# An antibody against a halobacterial winged helix-turn-helix regulator

A surface that mixes acidic, basic and aromatic side chains poses a chemical problem: a binder must cover its nonpolar parts while satisfying the polar groups it takes out of water. This site, on a winged helix-turn-helix transcriptional regulator from Halobacteria, spans a helix and neighboring strands rich in histidine. The binder is an antibody Fv.

Target sequence: MNDGPEVAALAAVLEDDCARTILVATREDALSVSELADACGVSEPTVYRRLETLRERDLIEERTRFDADGHHHGVFTASVERVAFRIAADGVDVEIARRSSMADRFTDIVEGL

Starting antibody: VH: EVQLLESGGDLIQPGGSLRLSCAASGVTISSYSMSWVRQAPGKGLEWVSIIYTEGNTYYADSVKGRFTISRDNSKNTLYLQMHSLRAEDTAVYYCARPKILYIMDVWGKGTTVTVSS VL: DIVMTQSPSFLSASVGDRVTITCRASQGVDMYLAWYQQKPGKAPKLLIQAASVLASGVPSRFSGSGSGTEFTLTISSLQPEDFATYYCQQSGKLPWTFGQGTKVEIK

The two are predicted to dock like this:
Amino acid sequence: MNDGPEVAALAAVLEDDCARTILVATREDALSVSELADACGVSEPTVYRRLETLRERDLIEERTRFDADGHHHGVFTASVERVAFRIAADGVDVEIARRSSMADRFTDIVEGL
Amino acid sequence: EVQLLESGGDLIQPGGSLRLSCAASGVTISSYSMSWVRQAPGKGLEWVSIIYTEGNTYYADSVKGRFTISRDNSKNTLYLQMHSLRAEDTAVYYCARPKILYIMDVWGKGTTVTVSS
Amino acid sequence: DIVMTQSPSFLSASVGDRVTITCRASQGVDMYLAWYQQKPGKAPKLLIQAASVLASGVPSRFSGSGSGTEFTLTISSLQPEDFATYYCQQSGKLPWTFGQGTKVEIK
């Protein structure tokens, strides 16, 4: 269906070191912006921009964590397991293999833990 | 392009009920938390309710017990069921999509609810 | 509830002026702070997200700064289309709360 622009956008996202670090760090853990900033060694606004990009491409999922004081903040988990690029007769395709629903697998990690 | 379109606002007497709808396009609303925000004539903005992606709902104290937020994922539509309406509920009601850090990046055009005897 | 207090509530300025609007939170909200612009009869439009991150499509004359309890929206050179009401909003703790608004009018 889509080639060129969509493929280029995904490639650009994955070219970014911080975006890849976020995806790896959130593969098994739900992490906050501050935790991801520590993991990437960058500022929180920089993490915010990368999360926005990942979210737009549906590569990451946000859930809510409440602390004891009633503050809430987002925690993030990767929603993608594999991105594969294929050279086909009619252009370049991309296939995304997604992890199982975060609601089904990670409900106990977020809200009411 | 993500678009939100509210409907169902009307003129109604105190004690009445209304259901507001927010039809979404360009986004799957089950993937995001969704929120209602209202603005009384000549006044500022007031958050009303949120439904999280997990399904949990929360309400401002001023509407708790009278309003219910819900969504129909098959219709990609958010709802606000309002009961026991009061004059102070008179406002333009906006549907908004919270994104990263629950900051609302997309807003509908609003639908007007007027509660007057 | 976290009270958001904007200053000033009303501002009269000329095209080309540097405009500064402040927002104080009664409790820390970290970077969970947004700025919106609203013109009469229109929905609010997101300007600044995460206290300092410019929203997509917003002119670079808008900037945000601050963290915790003190936040500032700056318009470096006011344009005719910038006459509007501006709101800050915290999203760090329910209920989410907005500042009372700052109306910017042409002098």

Every structure here is modeled, so read each effect on binding as a prediction, not a measurement.

H: and L: mark the antibody's heavy and light chains, each numbered sequentially, and residues without a prefix belong to the target. Each design is built on, and compared with, the baseline: the best design so far.

## The helix and the edge of the strands

In CDR-H3, H:I100 packs against Y48, L51, R55 and F76. The framework residue L:Q49 hydrogen-bonds to Y48 and E52, and both it and L:A50 in CDR-L2 lie against Y48. In your opinion, do H:I100P, L:Q49T and L:A50G push predicted affinity up or down?

Down, by a lot, and no reliable pose emerges. All three trim side chains around Y48, and proline also constrains the backbone. Lost packing is a plausible cause, though no single mutation can be blamed.

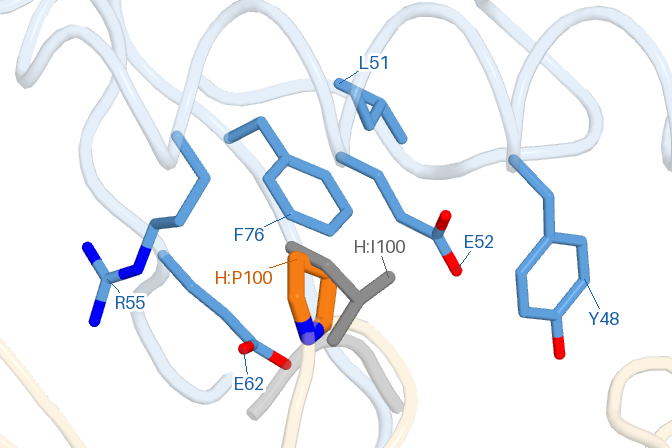
H:I100P near Y48, L51, R55 and F76, with the old side chain gray, the new one orange and target residues blue. These views use one predicted model apiece and draw its polar contacts as dashes; the text counts only contacts that most of the models share.

H:N56 in CDR-H2 has no steady contact, while H:K99 in CDR-H3 rests on R55 and forms a salt bridge with E56. Is the predicted effect of H:N56R with H:K99S positive, negative or null?

Negative. Serine cannot make the salt bridge, but with paired mutations and an uncertain pose, the cause remains open.

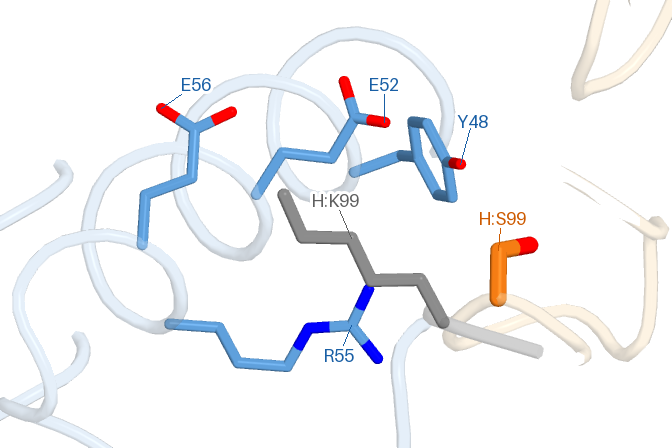
H:K99S near E52, R55 and E56.

Like H:N56, L:L33 in CDR-L1 makes no lasting contact. Would you estimate that H:N56R with L:L33F improves, impairs or maintains modeled binding?

It likely maintains it. H:R56 reaches F66, while L:F33 stays off the target. H:K99 leaves R55 and switches its salt bridge from E56 to E52, and H:E54 loses its hydrogen bond to the T64 backbone. Gains and losses may cancel, and the baseline stays.

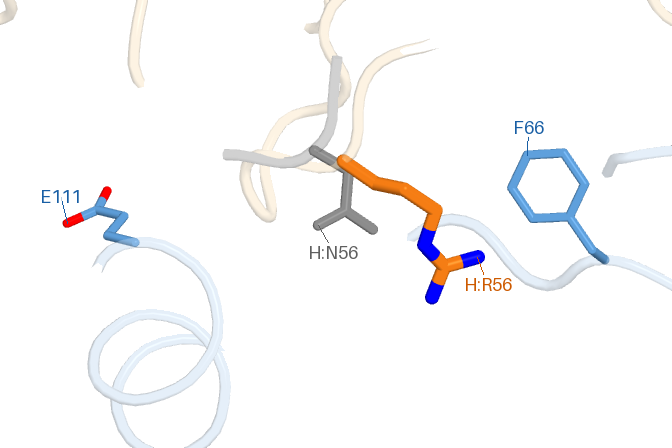
H:N56R with F66 and E111.

H:Y102 in CDR-H3 hydrogen-bonds to T64 and packs against T64, H72, H73 and G74. L:V53 in CDR-L2 touches P45, Y48 and R49. Judge the variant with H:Y102Q and L:V53L: does predicted binding drop?

Yes, it drops, and the model cannot place the antibody confidently. Glutamine can hydrogen-bond but lacks tyrosine's broad ring, which may matter on these strands. The larger leucine could also contribute.

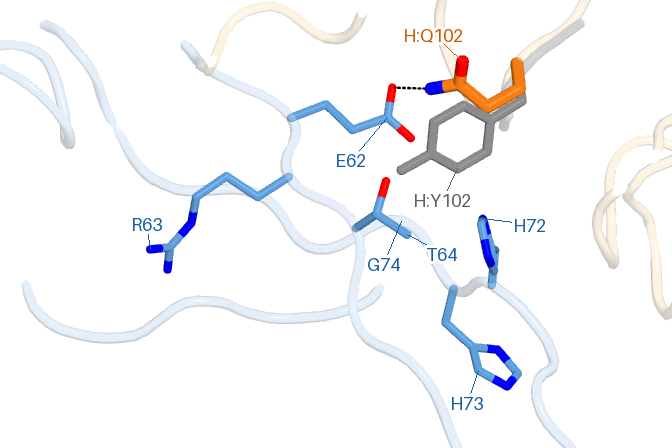
H:Y102Q near T64, H72, H73 and G74.

## The charged rim

H:Y32 in CDR-H1 lies against R55. H:E54 in CDR-H2 packs on R63 and bonds to the T64 backbone, and L:M31 in CDR-L1 covers E44 and P45. Which way do you think H:Y32R, H:E54G and L:M31Y move computed affinity?

Sharply down, with no dependable pose. Arginine beside R55 risks repulsion, glycine removes a hydrogen-bonding side chain, and tyrosine may crowd the start of the helix. Any of these could be responsible.

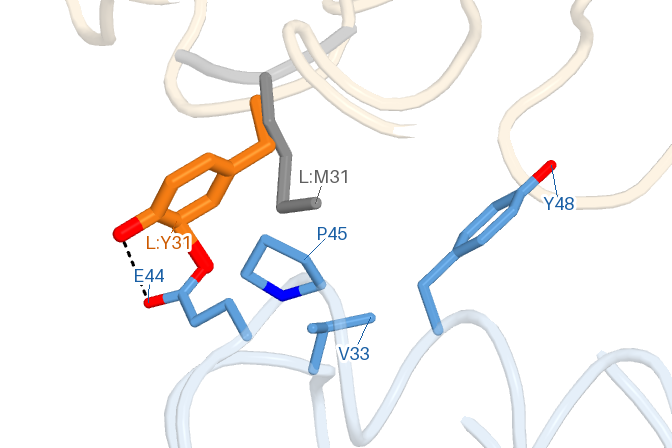
L:M31Y near E44, P45 and Y48.

H:S31 in CDR-H1 bonds to R55 through its backbone, and H:K99 still contacts R55 and E56. Do H:S31T and H:K99G have a positive, negative or null effect on predicted affinity?

Positive, and this design becomes the baseline. H:T31 keeps the backbone bond, while H:G99 only grazes E62. H:I100 gains packing on E52, although H:D105 now sits near that same acid. The salt bridge is evidently dispensable here. Removing lysine may let the loop settle against the helix, but threonine's share is unknown.

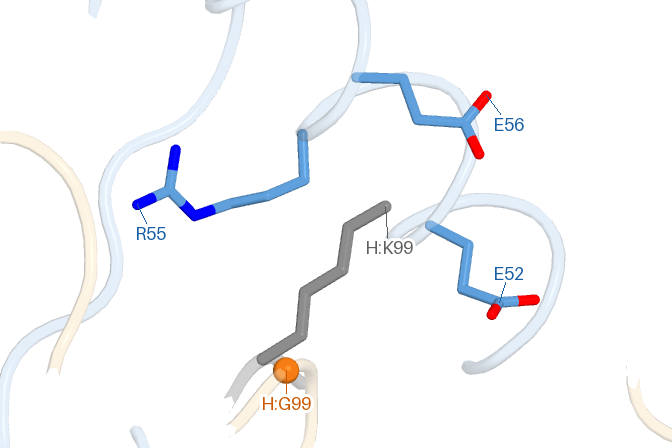
H:K99G near E52, R55 and E56.

H:Y32 still packs against R55. Is H:Y32H alone expected to improve, impair or maintain binding?

It likely impairs it. Histidine hardly reaches R55, and a new bond from the H:L101 backbone to E62 does not compensate. In this setting, tyrosine's larger ring probably makes a better surface for arginine's flat, charged end.

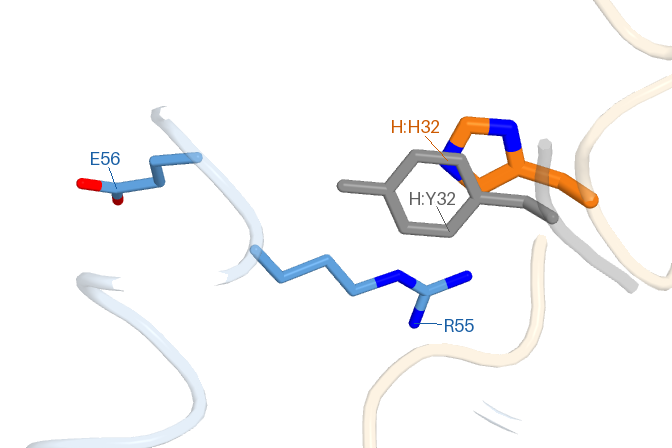
H:Y32H beside R55 and E56.

## The strands and their loop

H:E54 contacts R63 and the T64 backbone, while L:W96 in CDR-L3 packs against H72 and hydrogen-bonds to it. With H:E54Q and L:W96L, do you judge that predicted binding drops?

No, it climbs, and both mutations are carried forward. H:Q54 keeps the backbone bond and packs on T64, while L:L96 only brushes H72. H:Y102 gains a hydrogen bond to E62, and the backbones of L:L94 and G70 pair up. Shedding a charge may suit this acidic target, or the smaller leucine may let the loops seat differently; the two cannot be separated.

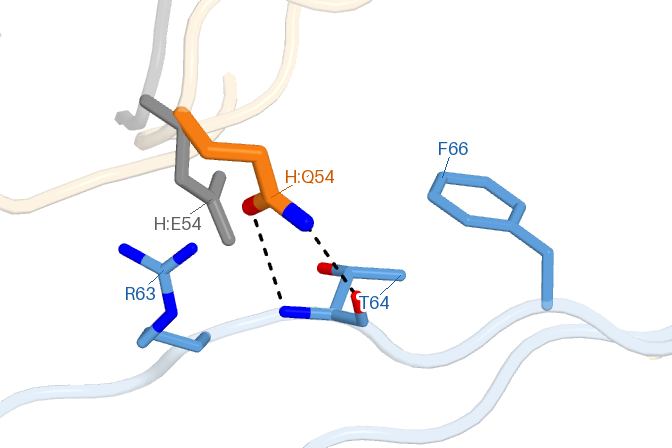
H:E54Q near R63, T64 and F66.

In this baseline, H:N56 packs against F66. Would you expect H:N56R alone to send affinity up or down?

Up, in the prediction, so it joins the baseline. Arginine also packs on F66, and H:Q54 picks up contact with R63. A long cationic side chain can lie favorably over an aromatic ring, which may explain the gain. The earlier designs containing it did not improve, so accompanying mutations seem to matter.

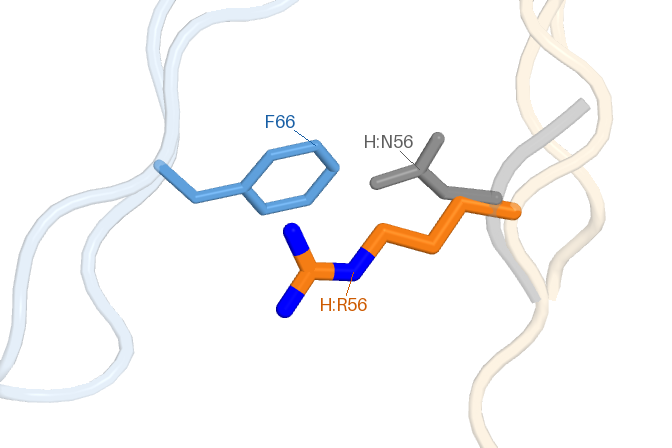
H:N56R beside F66.

## Both sides of the site

H:Y102 now hydrogen-bonds to E62, T64 and the G74 backbone, and packs on those residues, H72 and H73. L:Q49 bonds to Y48 and E52, and L:A50 rests on Y48. Is the computed effect of H:Y102N, L:Q49V and L:A50K positive, negative or null?

Strongly negative, with no trustworthy pose. Asparagine is probably too short to span the strands, valine cannot make glutamine's hydrogen bonds, and lysine may crowd Y48. Their separate effects are unknown.

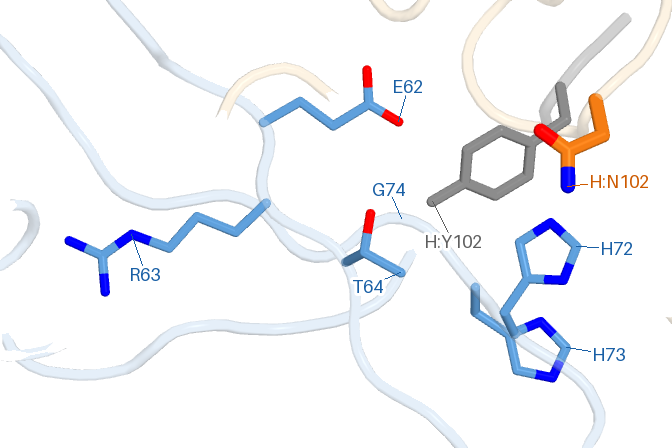
H:Y102N near E62, T64, H72, H73 and G74.

## Around R55

H:Y32 continues to lie against R55 in the updated baseline. By your estimate, does H:Y32H here improve, impair or maintain modeled binding?

It likely impairs it. Histidine does pack on R55 this time, but H:T31 loses its backbone bond to that arginine, and H:Y102 loses packing on E62 and G74. The smaller ring may shift how neighboring loops sit.

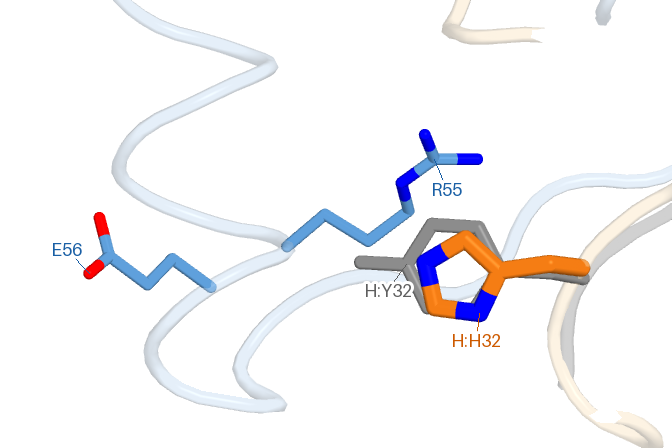
H:Y32H next to R55 and E56.

H:Y32Q replaces the same ring on R55 with a flexible amide. Does predicted binding drop?

Yes, it drops. Glutamine hydrogen-bonds to R55 and H:I100 gains packing there. However, H:T31 loses its bond, H:Q54 loses packing on R63 and T64, and H:R97 ends up near the like charge of R55. One new hydrogen bond apparently cannot repay those costs.

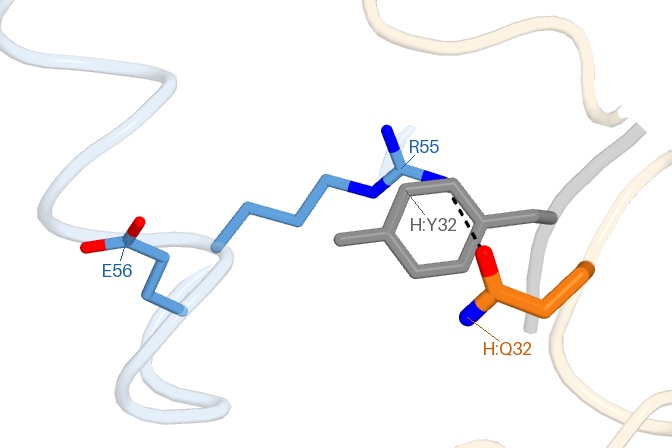
H:Y32Q next to R55 and E56.

H:Y32 packs on R55, H:G99 only skims R55 and E62, and L:L33 has no steady contact. What is your view: do H:Y32H, H:G99S and L:L33F together push computed affinity up or down?

Up, and all three enter the baseline. H:H32 packs on R55, H:S99 lightly touches Y48, E52 and R55, and L:F33 remains off the target. H:I100 gains a backbone bond to E52 and packing on R55, and L:L94 reaches F66. Meanwhile H:T31 loses its bond, and H:Y102 loses packing on E62 and T64.

Since histidine alone was predicted to weaken this same baseline, serine, phenylalanine or both seem to offset or change its effect, perhaps by repositioning CDR-H3.

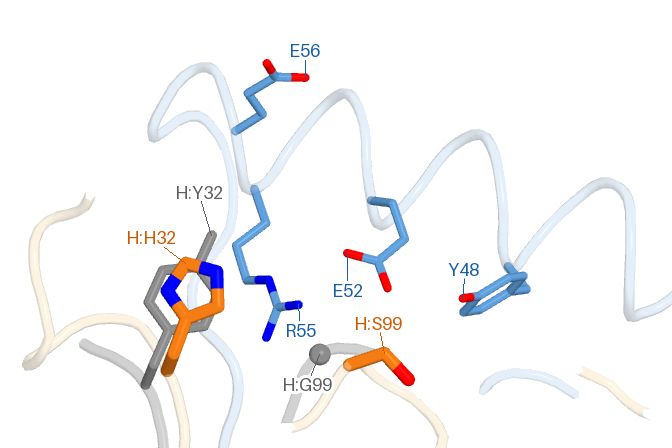
H:Y32H and H:G99S near Y48, E52, R55 and E56.

## F66 and the third CDR loops

H:Y58 in CDR-H2 packs against F66. Is the predicted effect of H:Y58N positive, negative or null?

Roughly null, so the baseline keeps tyrosine. Asparagine makes only glancing contact with F66. That ring has other partners in H:Y52, H:R56 and L:L94, which may make this one expendable.

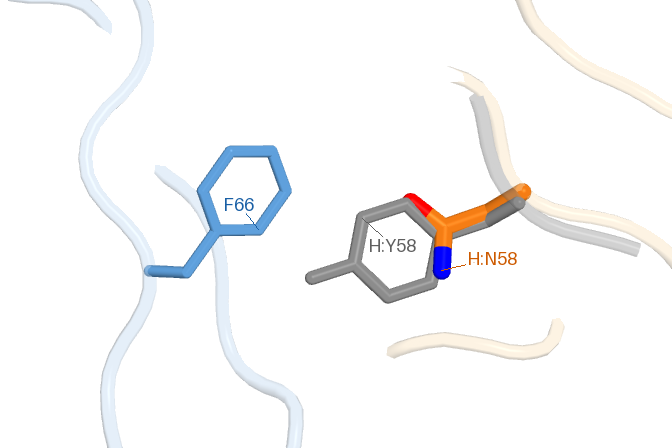
H:Y58N beside F66.

H:I100 packs against Y48, L51, E52, R55 and F76, and its backbone bonds to E52. L:L94 in CDR-L3 touches F66 and pairs backbones with G70. Are H:I100F and L:L94F expected to improve, impair or maintain binding?

They likely impair it severely, and no convincing pose remains. Both put rigid rings where smaller aliphatic side chains fit, so crowding at either position is plausible.

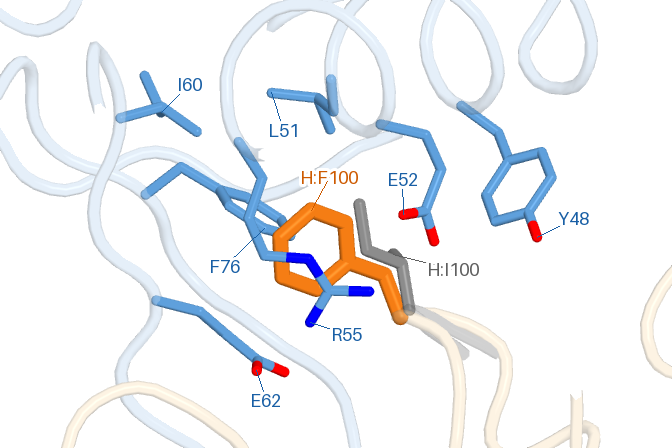
H:I100F near Y48, L51, E52, R55 and F76.

H:S99 has only faint contact with Y48, E52 and R55. H:Y102 bonds to E62, T64 and the G74 backbone while packing on H72 and H73. How do you judge H:S99T with H:Y102S: does predicted binding drop?

Yes, steeply, and the pose is unresolved. Serine keeps a hydroxyl but lacks the ring that carries it to its partners. That loss is a likely cause, though threonine's branch could also disturb the loop.

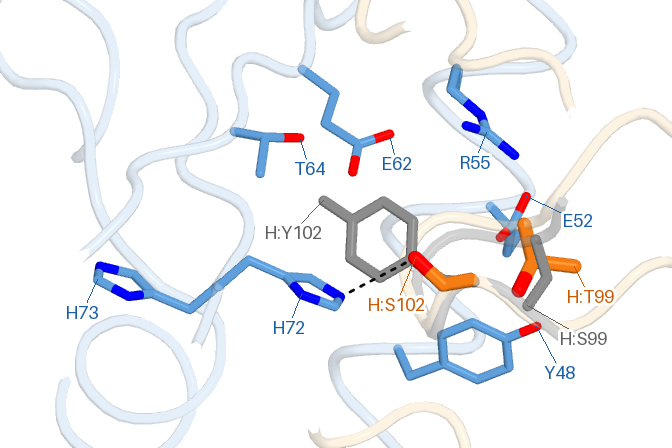
H:Y102S and H:S99T near E52, R55, E62, T64, H72 and H73.

H:S33 in CDR-H1 just reaches T64, H:L101 in CDR-H3 packs on Y48, and L:G92 in CDR-L3 pairs backbones with H72. Do you think H:S33Y, H:L101F and L:G92T move modeled affinity up or down?

Far down, with no reliable pose. All three add bulk, which may overfill the interface, and threonine may resist a backbone shape that glycine allows.

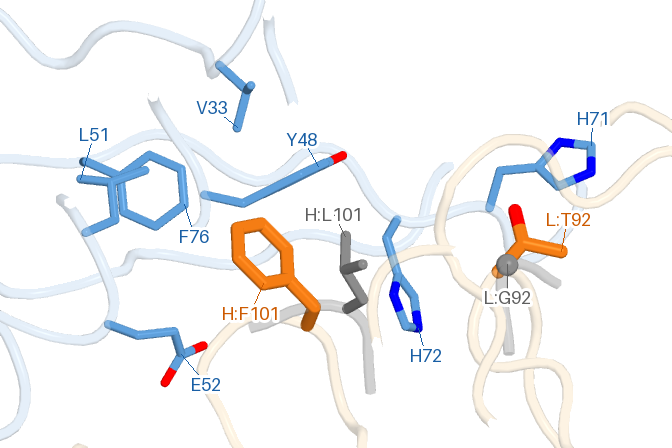
H:L101F and L:G92T near Y48, L51, H71 and H72.

## What this target asks of a binder

The best design overall is the baseline established by H:Y32H, H:G99S and L:L33F: VH: EVQLLESGGDLIQPGGSLRLSCAASGVTISTHSMSWVRQAPGKGLEWVSIIYTQGRTYYADSVKGRFTISRDNSKNTLYLQMHSLRAEDTAVYYCARPSILYIMDVWGKGTTVTVSS VL: DIVMTQSPSFLSASVGDRVTITCRASQGVDMYFAWYQQKPGKAPKLLIQAASVLASGVPSRFSGSGSGTEFTLTISSLQPEDFATYYCQQSGKLPLTFGQGTKVEIK

Relative to the start, it carries H:S31T, H:Y32H, H:E54Q, H:N56R, H:K99S, L:L33F and L:W96L. It is predicted to bind far better, with a confidently modeled interface.

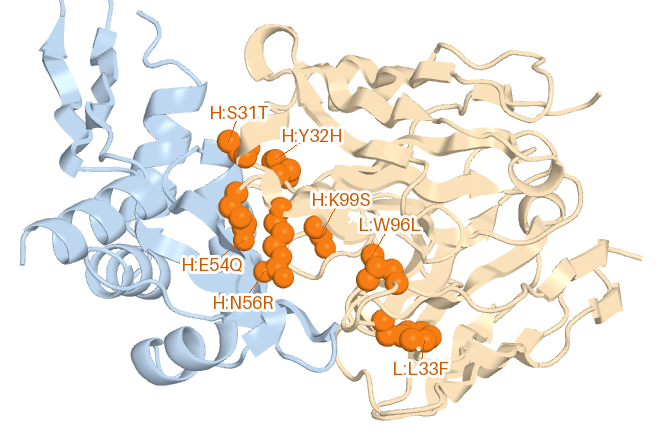
The whole final complex, with the target pale blue, the binder pale orange and side chains that differ from the start as orange spheres.

On the helix, the predictions favor medium aliphatic side chains at H:100 and H:101 and an amide at L:49, all meeting Y48. On the strands, they favor tyrosine at H:102, combining ring packing with hydrogen bonds. Every design replacing these residues fared worse, though always with other mutations present. H:Y52, never varied, also packs on the strands, while CDR-L3 forms backbone bonds with G70 and H72.

Around this core, the predictions favor arginine at H:56 against F66 and, as parts of combinations, glutamine at H:54, leucine at L:96 and glycine or serine at H:99. R55 appears to prefer a ring at H:32: tyrosine, or histidine when accompanied by H:S99 and L:F33. H:58 tolerates a smaller side chain.

The predictions argue against stripping contacts from Y48, shrinking H:Y102, or adding bulk at several close contacts together. They also caution against judging a mutation in isolation: H:N56R and H:K99S lower predicted binding in the starting antibody, yet both belong to the best design.